Researcher: The binder covers a mostly helical surface of a DUF5333 domain-containing protein from Jannaschia, where leucines and valines lie beside a cluster of arginines.

The target sequence is MTNRLSLATAAAFALAMTLGQAAAADRYDALRADPQISNGVLVAAIGDLIRDNCPAIGERRARSLLMLNSLVSRARTLGYSVGEIRAYVDDDAEKDRVKAEARRWLSQQGASAGDPASICRLAQREIAAGSTIGRLMYEK

The starting minibinder is QEEEEEEIDIDPEELAPFAMLFFPHLGAGDDDDDDDEEDIEDLDDENAAKVKRTMRLTREAMEEAAAA

Structure prediction before any mutation:
Amino acid sequence: MTNRLSLATAAAFALAMTLGQAAAADRYDALRADPQISNGVLVAAIGDLIRDNCPAIGERRARSLLMLNSLVSRARTLGYSVGEIRAYVDDDAEKDRVKAEARRWLSQQGASAGDPASICRLAQREIAAGSTIGRLMYEK
Amino acid sequence: QEEEEEEIDIDPEELAPFAMLFFPHLGAGDDDDDDDEEDIEDLDDENAAKVKRTMRLTREAMEEAAAA
Repeated sequence: MTNRLSLATAAAFALAMTLGQAAAADRYDALRADPQISNGVLVAAIGDLIRDNCPAIGERRARSLLMLNSLVSRARTLGYSVGEIRAYVDDDAEKDRVKAEARRWLSQQGASAGDPASICRLAQREIAAGSTIGRLMYEK
Repeated sequence: QEEEEEEIDIDPEELAPFAMLFFPHLGAGDDDDDDDEEDIEDLDDENAAKVKRTMRLTREAMEEAAAA
């Protein structure tokens, strides 16, 4: 008759540990899995790497801000508060993962931070193609 | 769903800290005039004002962080 009391007691103690430990999703899985948010974060990281290595490339700041607004707005429709979204994007491990992904993307395009000219050529190709990344930048 | 429907619906005071984190170059340059001006002119007056205000708040936040 009292099985639920045992489960409730274990659940109360495990609540802090199991939800934090278990397999599953952490609280930000929906943000990480969302294609609009994950692509937008990657695009931002790629643009940042390009501008760090290619001074001839400027940022279209109004367009970048509009994209950022749409990402925050999207995260809110997924049920996250502004504070939760900020905690997610400010996390050092998440920033490191996204930057590593951005470096892998550059490498797949034939560019690397060890070869700044390759990064400038990539940026010029993206601008000319009108890609998502290219539309956020311009040649100075 | 197209780009013209993208408007500033997040308050500039809430959006600026994200801009500081996501686009560290956003508030730094003052050599941005022509390209930002064209893009801003495509927006209605209200959204243009919000964009400009968010950029100002982002620059101010970055300057405070650098001074600390």

How do they meet?

Modeller: The binder's opening loop hydrogen-bonds to target Asn69, its first helix covers the hydrophobic patch, its acidic second helix faces the arginines, and its third rests against target Ala62 and Leu65. All structures and outcomes here come from computation, not measurement.

Researcher: The first trial puts tryptophan in place of binder Asp39, which forms salt bridges with target Arg60 and Arg63. What happens?

Modeller: The substitution is expected to hurt. Tryptophan lies against target Ala62, Arg63 and Leu66, but that probably cannot repay the loss of two salt bridges.

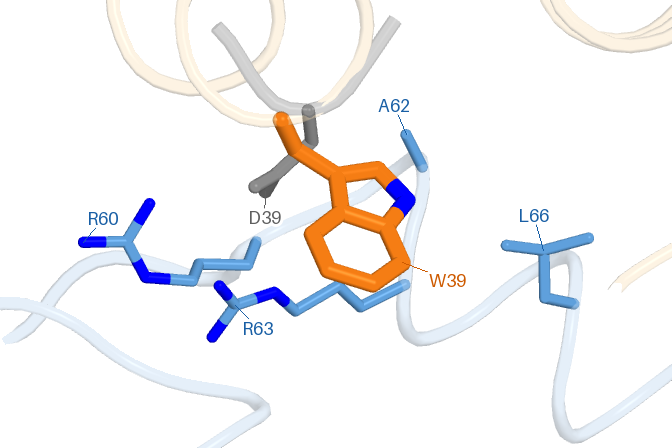
Tryptophan (orange) in place of binder Asp39 (gray), with target Arg60, Ala62, Arg63 and Leu66 (blue). Throughout, dashed lines are the polar contacts of just the one model drawn; only those that persist from model to model count as bonds in the text.

Researcher: What about tyrosines in place of binder Ile8 and Ile10? Ile8 touches target Leu66 and Asn69, while Ile10 touches Asn69, Val72 and Ser73.

Modeller: The pair scores far below the start. The tyrosines reach only target Ser73 and Asn69, and binder positions 9 and 10 lose their hydrogen bonds. The bulky rings may displace the loop.

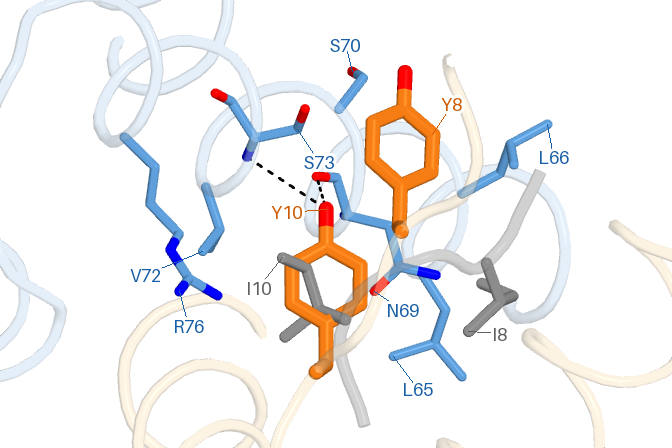
Tyrosines in place of Ile8 and Ile10, near target Leu66, Asn69, Val72 and Ser73.

Researcher: And tyrosine in place of binder Asp32, which pairs with target Arg61?

Modeller: It scores level with the start. Tyrosine finds no lasting contact, so this salt bridge seems dispensable.

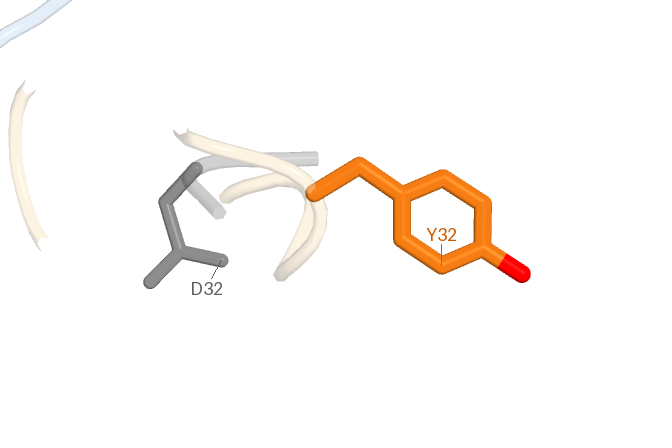
Tyrosine in place of Asp32, with the old binder overlaid on the new pose.

Researcher: Suppose aspartate goes in place of binder Gly29, whose backbone hydrogen-bonds to target Arg61.

Modeller: Little change is expected. Aspartate only grazes that arginine, suggesting the bond contributes little.

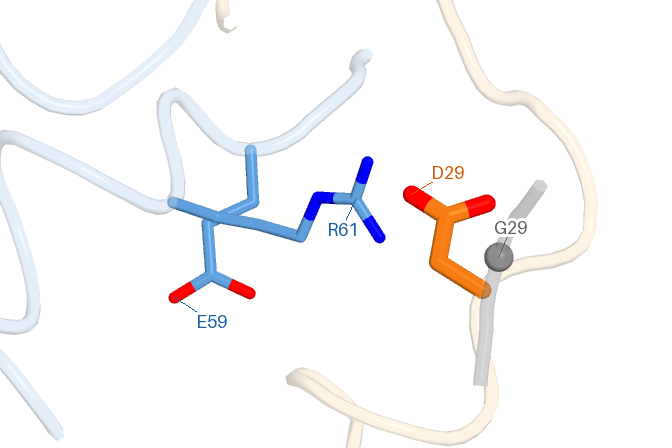
Aspartate in place of Gly29, beside target Glu59 and Arg61.

Researcher: How about serine in place of binder Asp31, the salt-bridge partner of target Lys140?

Modeller: That is computed to be neutral. Serine merely brushes target Arg61. The lost pair may be worth little because water competes for such charges.

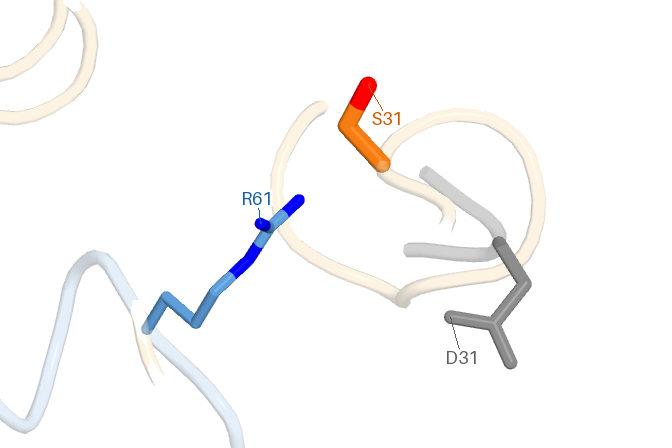
Serine in place of Asp31 near target Arg61, with the old binder overlaid on the new pose.

Researcher: Next come glutamine in place of binder Leu26 and asparagine in place of Asp35. Leu26 contacts target Glu59, Arg61 and Leu65, and Asp35 touches target Tyr138.

Modeller: They score about the same, so the start remains the running best. Glutamine hardly reaches the target, while asparagine keeps Tyr138 and hydrogen-bonds to target Arg60. Loss and gain may cancel.

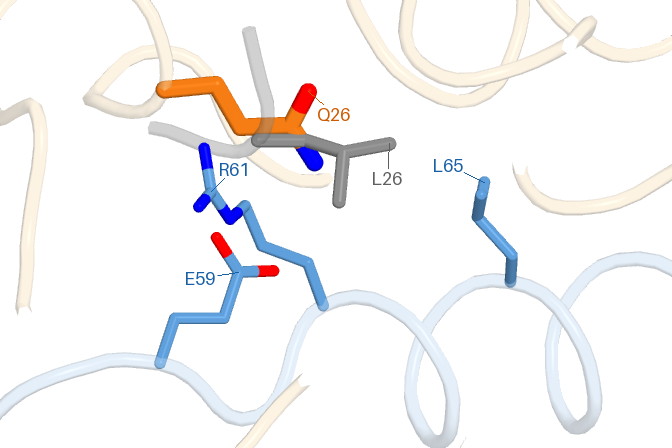
Glutamine in place of Leu26, with target Glu59, Arg61 and Leu65.

Researcher: What of isoleucine in place of Met55, which lies in the binder's third helix against target Arg61, Ala62 and Leu65?

Modeller: It is expected to help and joins the running best. Isoleucine keeps Arg61 and Leu65, while binder His25 settles against target Asp52 and binder Asp31 pairs with Arg61. A shorter, less flexible side chain may seat the binder better.

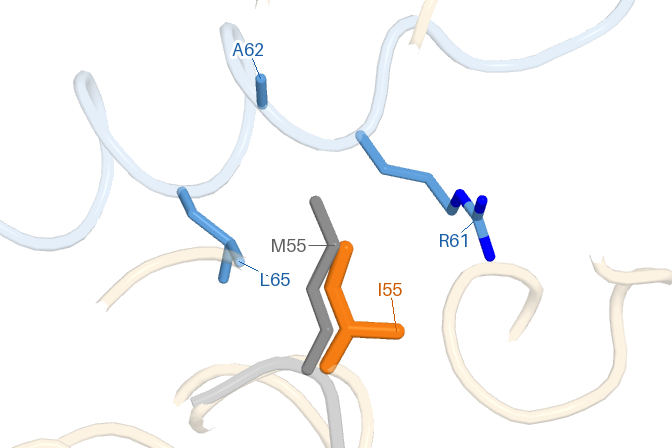
Isoleucine in place of Met55, with target Arg61, Ala62 and Leu65.

Researcher: One trial combines isoleucine in place of binder Phe18, glutamate in place of Pro24, phenylalanine in place of Leu26 and arginine in place of Asp35. On the target, Phe18 covers Leu68, Val72, Val82, Ile85, Arg86 and Val89; Pro24 touches Asp48; Leu26 meets Glu59, Arg61 and Leu65; and Asp35 meets Arg60 and Tyr138.

Modeller: The combination scores above the running best, and all four carry forward. Ile18 keeps target Leu68, Val72 and Arg86, and Phe26 keeps leucine's partners. Glu24 pairs with target Lys99 but approaches the acidic Asp48 and Asp52, while Arg35 trades a salt bridge with target Arg60 for like-charge proximity. Better hydrophobic fit may outweigh the repulsions, though no single substitution can be credited.

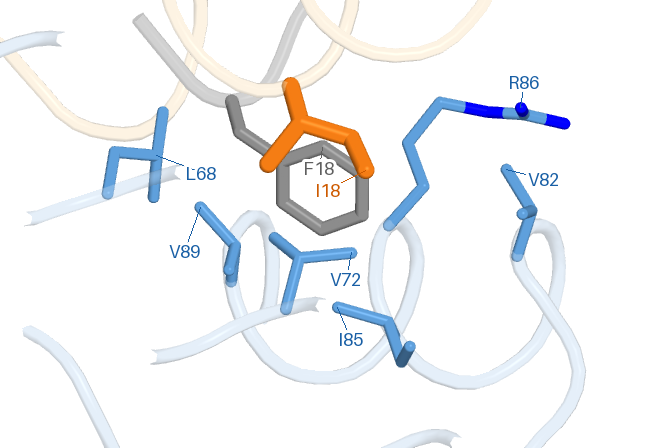
Isoleucine in place of Phe18, among target Leu68, Val72, Ile85 and Arg86.

Researcher: Now take isoleucine in place of binder Glu14, aspartate in place of Ile18, glutamine in place of Asp32 and isoleucine in place of Leu43. These touch target Val82, the Leu68 patch, Tyr138 and Leu66, respectively.

Modeller: The set is computed to be strongly unfavorable. Asp18 pairs with target Arg86 but leaves Leu68 and Val72, and the binder's opening loop loses bonds to target Asn69. A charge on the hydrophobic patch is a plausible cause, though it is not isolated.

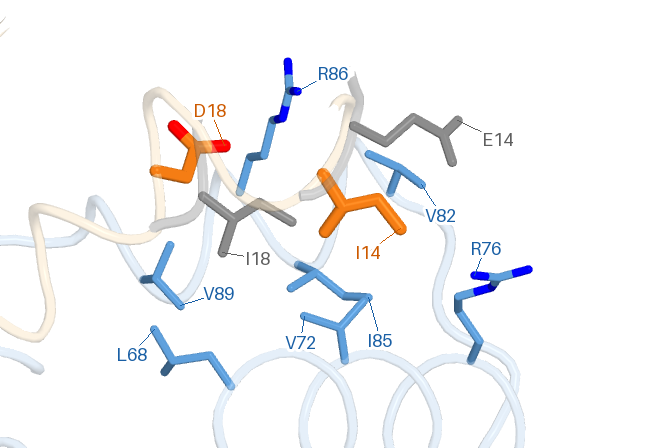
Aspartate in place of Ile18 and isoleucine in place of Glu14, with target Leu68, Val72, Val82 and Arg86.

Researcher: What about leucines in place of binder Phe22 and Val51? Phe22 sits among target Val41, Ala44, Leu68 and Val89, and Val51 touches target Ala62 and Leu66.

Modeller: No real difference is predicted, and neither is kept. Leu22 retains only Ala44 and Val89, while Leu51 meets target Leu65 and Leu66. Staying hydrophobic may suffice.

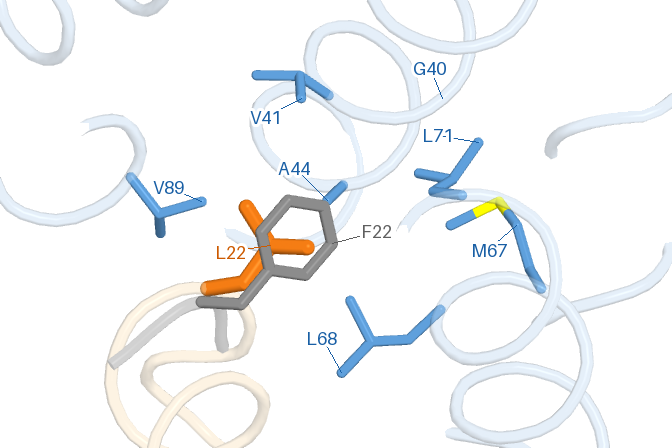
Leucine in place of Phe22, with target Val41, Ala44, Leu68 and Val89.

Researcher: And lysine in place of binder Phe26, with tryptophan in place of Asp39? Phe26 contacts target Glu59, Arg61 and Leu65, and Asp39 still bridges its two arginines.

Modeller: This is expected to hurt badly. Lysine makes no stable contact, and tryptophan again gives up both salt bridges. Since tryptophan alone costs less in the starting design, lysine probably adds harm by bringing positive charge toward target Arg61.

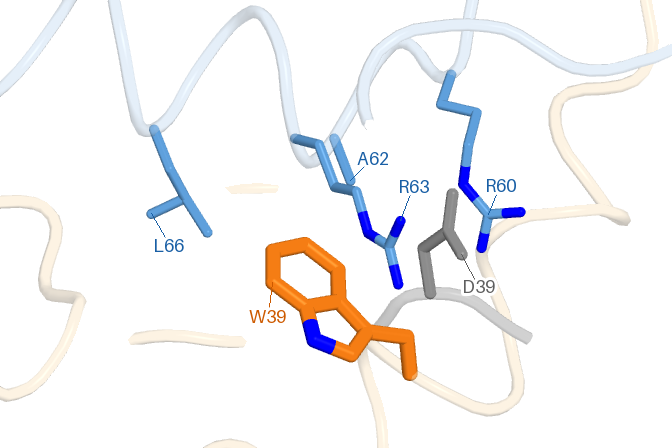
Tryptophan in place of Asp39, beside target Arg60, Ala62, Arg63 and Leu66.

Researcher: How does tryptophan in place of binder Phe22 fare alongside methionine in place of Arg35? Phe22 occupies the hydrophobic patch, and Arg35 touches target Arg60 and Tyr138.

Modeller: They score on a par with the running best, which stands. Tryptophan adds target Leu71 and methionine removes a like-charge pairing, but binder Phe23 loses target Leu68, perhaps offsetting the gains.

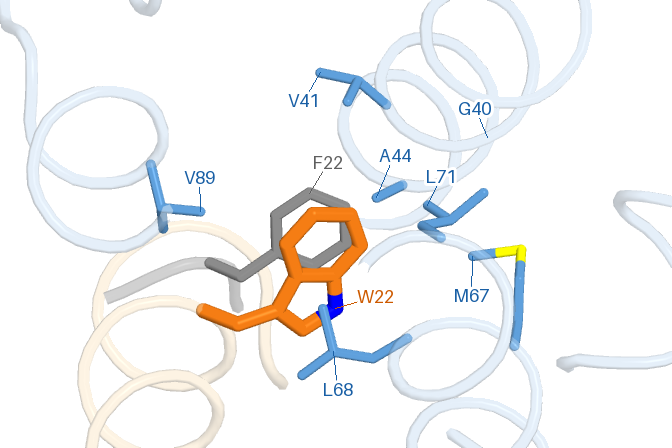
Tryptophan in place of Phe22, with target Val41, Leu68, Leu71 and Val89.

Researcher: Consider isoleucine in place of binder Glu14, which touches target Val82, and phenylalanine in place of Val51, which touches target Ala62 and Leu66.

Modeller: That design scores far below the running best. Ile14 keeps Val82, Phe51 shifts toward target Arg61 and Leu65, and binder Phe22 and Phe23 lose hydrophobic contacts. The ring may be too large, but Ile14 appears in two large drops and could also be responsible.

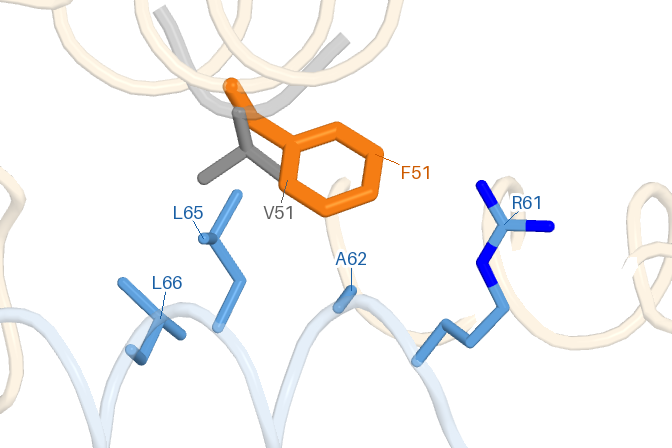
Phenylalanine in place of Val51, with target Arg61, Ala62, Leu65 and Leu66.

Researcher: What about glutamate in place of binder Arg53, which has no lasting target contact?

Modeller: The reversal is computed to be neutral, probably because glutamate does not engage the target either.

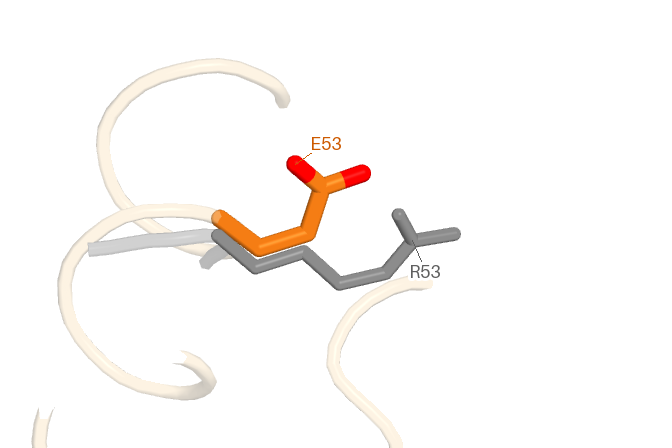
Glutamate in place of Arg53, with no target residue close enough to show.

Researcher: Another trial has leucine in place of binder Glu6, lysine in place of Ile18, serine in place of Glu24 and glutamate in place of Asp39. On the target, Glu6 grazes Leu66, Ile18 meets Leu68, Val72 and Arg86, Glu24 pairs with Lys99, and Asp39 with Arg60 and Arg63.

Modeller: Together they are expected to hurt. Leu6 still only grazes, Ser24 trades Lys99 for hydrogen bonds to target Asp48, and Glu39 preserves both bridges. Lys18 abandons Leu68 and Val72, so charge at this position is again a suspect.

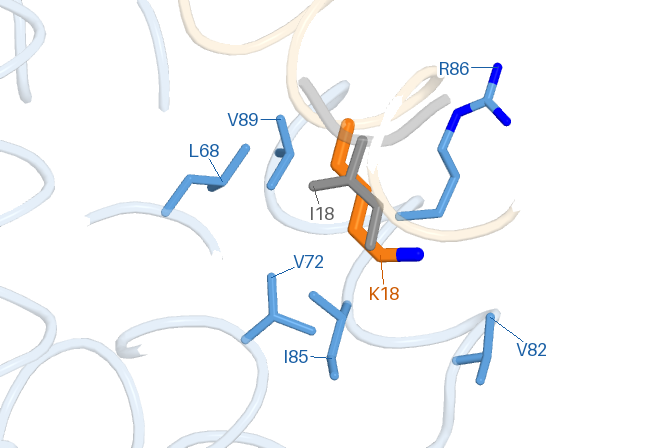
Lysine in place of Ile18, with target Leu68, Val72, Ile85 and Arg86.

Researcher: And tyrosine in place of binder Glu7, whose backbone bonds to target Asn69?

Modeller: The prediction hardly moves. The bond persists, presumably because it needs no particular side chain.

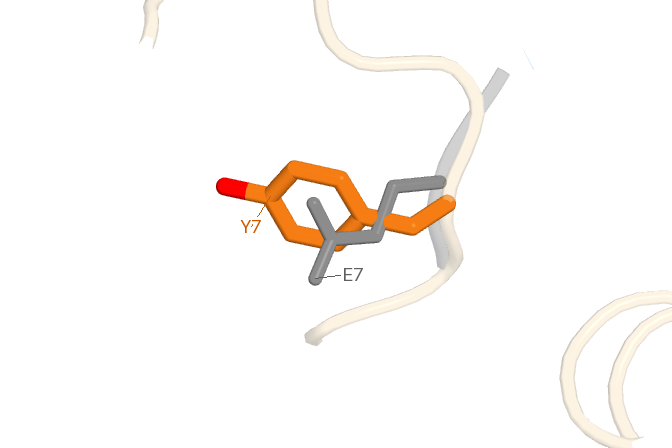
Tyrosine in place of Glu7, with no target residue near enough to draw.

Researcher: What if proline returns in place of binder Glu24, which lies by target Asp48, Asp52 and Lys99?

Modeller: It scores about equally, so Glu24 stays. Proline touches Asp48 and sheds both attraction and repulsion. Glu24 therefore seems unlikely to explain the earlier combination's gain.

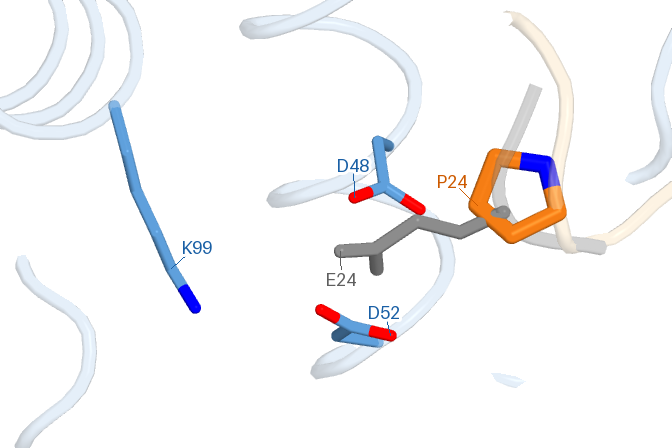
Proline in place of Glu24, with target Asp48, Asp52 and Lys99.

Researcher: How about valine in place of binder Glu7, at that backbone link to target Asn69?

Modeller: It is expected neither to help nor to hurt. Valine keeps the bond too, again suggesting that the backbone does the work.

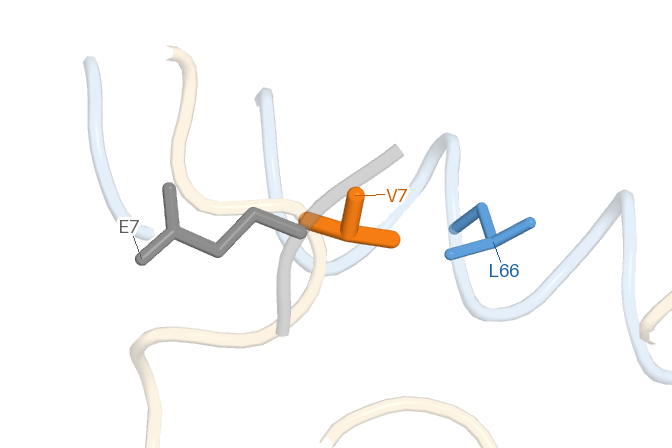
Valine in place of Glu7, near target Leu66.

Researcher: Next are methionine in place of binder Ile8, which touches target Leu66 and Asn69, and valine in place of Ala48, which has no regular target partner.

Modeller: The pair is computed to be favorable, and both are kept. Met8 holds the same partners and Val48 stays off the target. Binder Leu15 gains target Val72, and binder Asp30 bonds to target Glu59 and Lys140. The binder may settle differently, but the local contacts do not explain the gain or show which substitution matters.

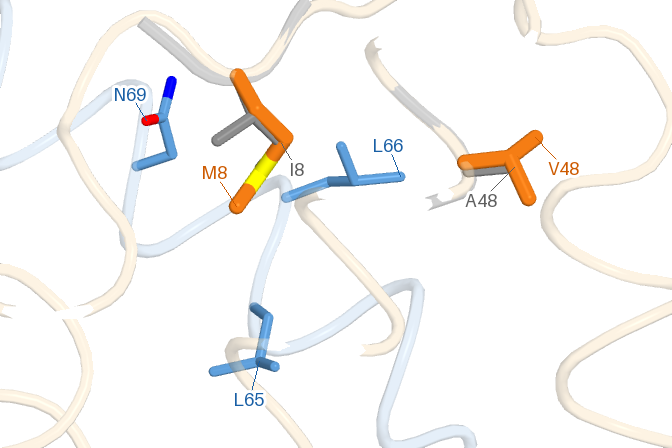
Methionine in place of Ile8 and valine in place of Ala48, with target Leu65, Leu66 and Asn69.

Researcher: Which design is best overall?

Modeller: The one carrying Met8, Ile18, Glu24, Phe26, Arg35, Val48 and Ile55. It scores far above the start, with a confidently predicted interface.

Its sequence is QEEEEEEMDIDPEELAPIAMLFFEHFGAGDDDDDRDEEDIEDLDDENVAKVKRTIRLTREAMEEAAAA

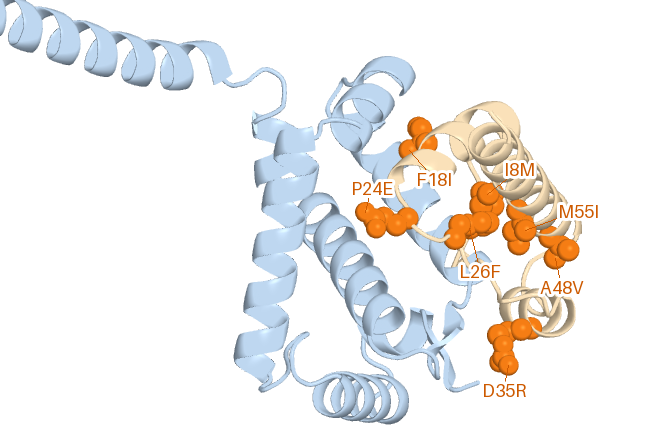
The final complex, with the target pale blue, the binder pale orange and the changed side chains as orange spheres.

Researcher: So what does this target want from a binder?

Modeller: The predictions favor an opening loop, at binder positions 7 to 10, that keeps its hydrogen bonds to target Asn69 and Ser73, with methionine or isoleucine at 8 and isoleucine at 10. They favor hydrophobic side chains at binder positions 15, 18, 22 and 23 over the target's Leu68 patch, phenylalanine at 26 and isoleucine at 55 by target Leu65, and an acid at 39 facing target Arg60 and Arg63. Binder positions 7, 29, 31, 32 and 53 appear tolerant.

They disfavor tryptophan at 39 and paired tyrosines at 8 and 10. Charge at 18, lysine at 26, isoleucine at 14 and phenylalanine at 51 also look worth avoiding, although each appears only alongside other substitutions.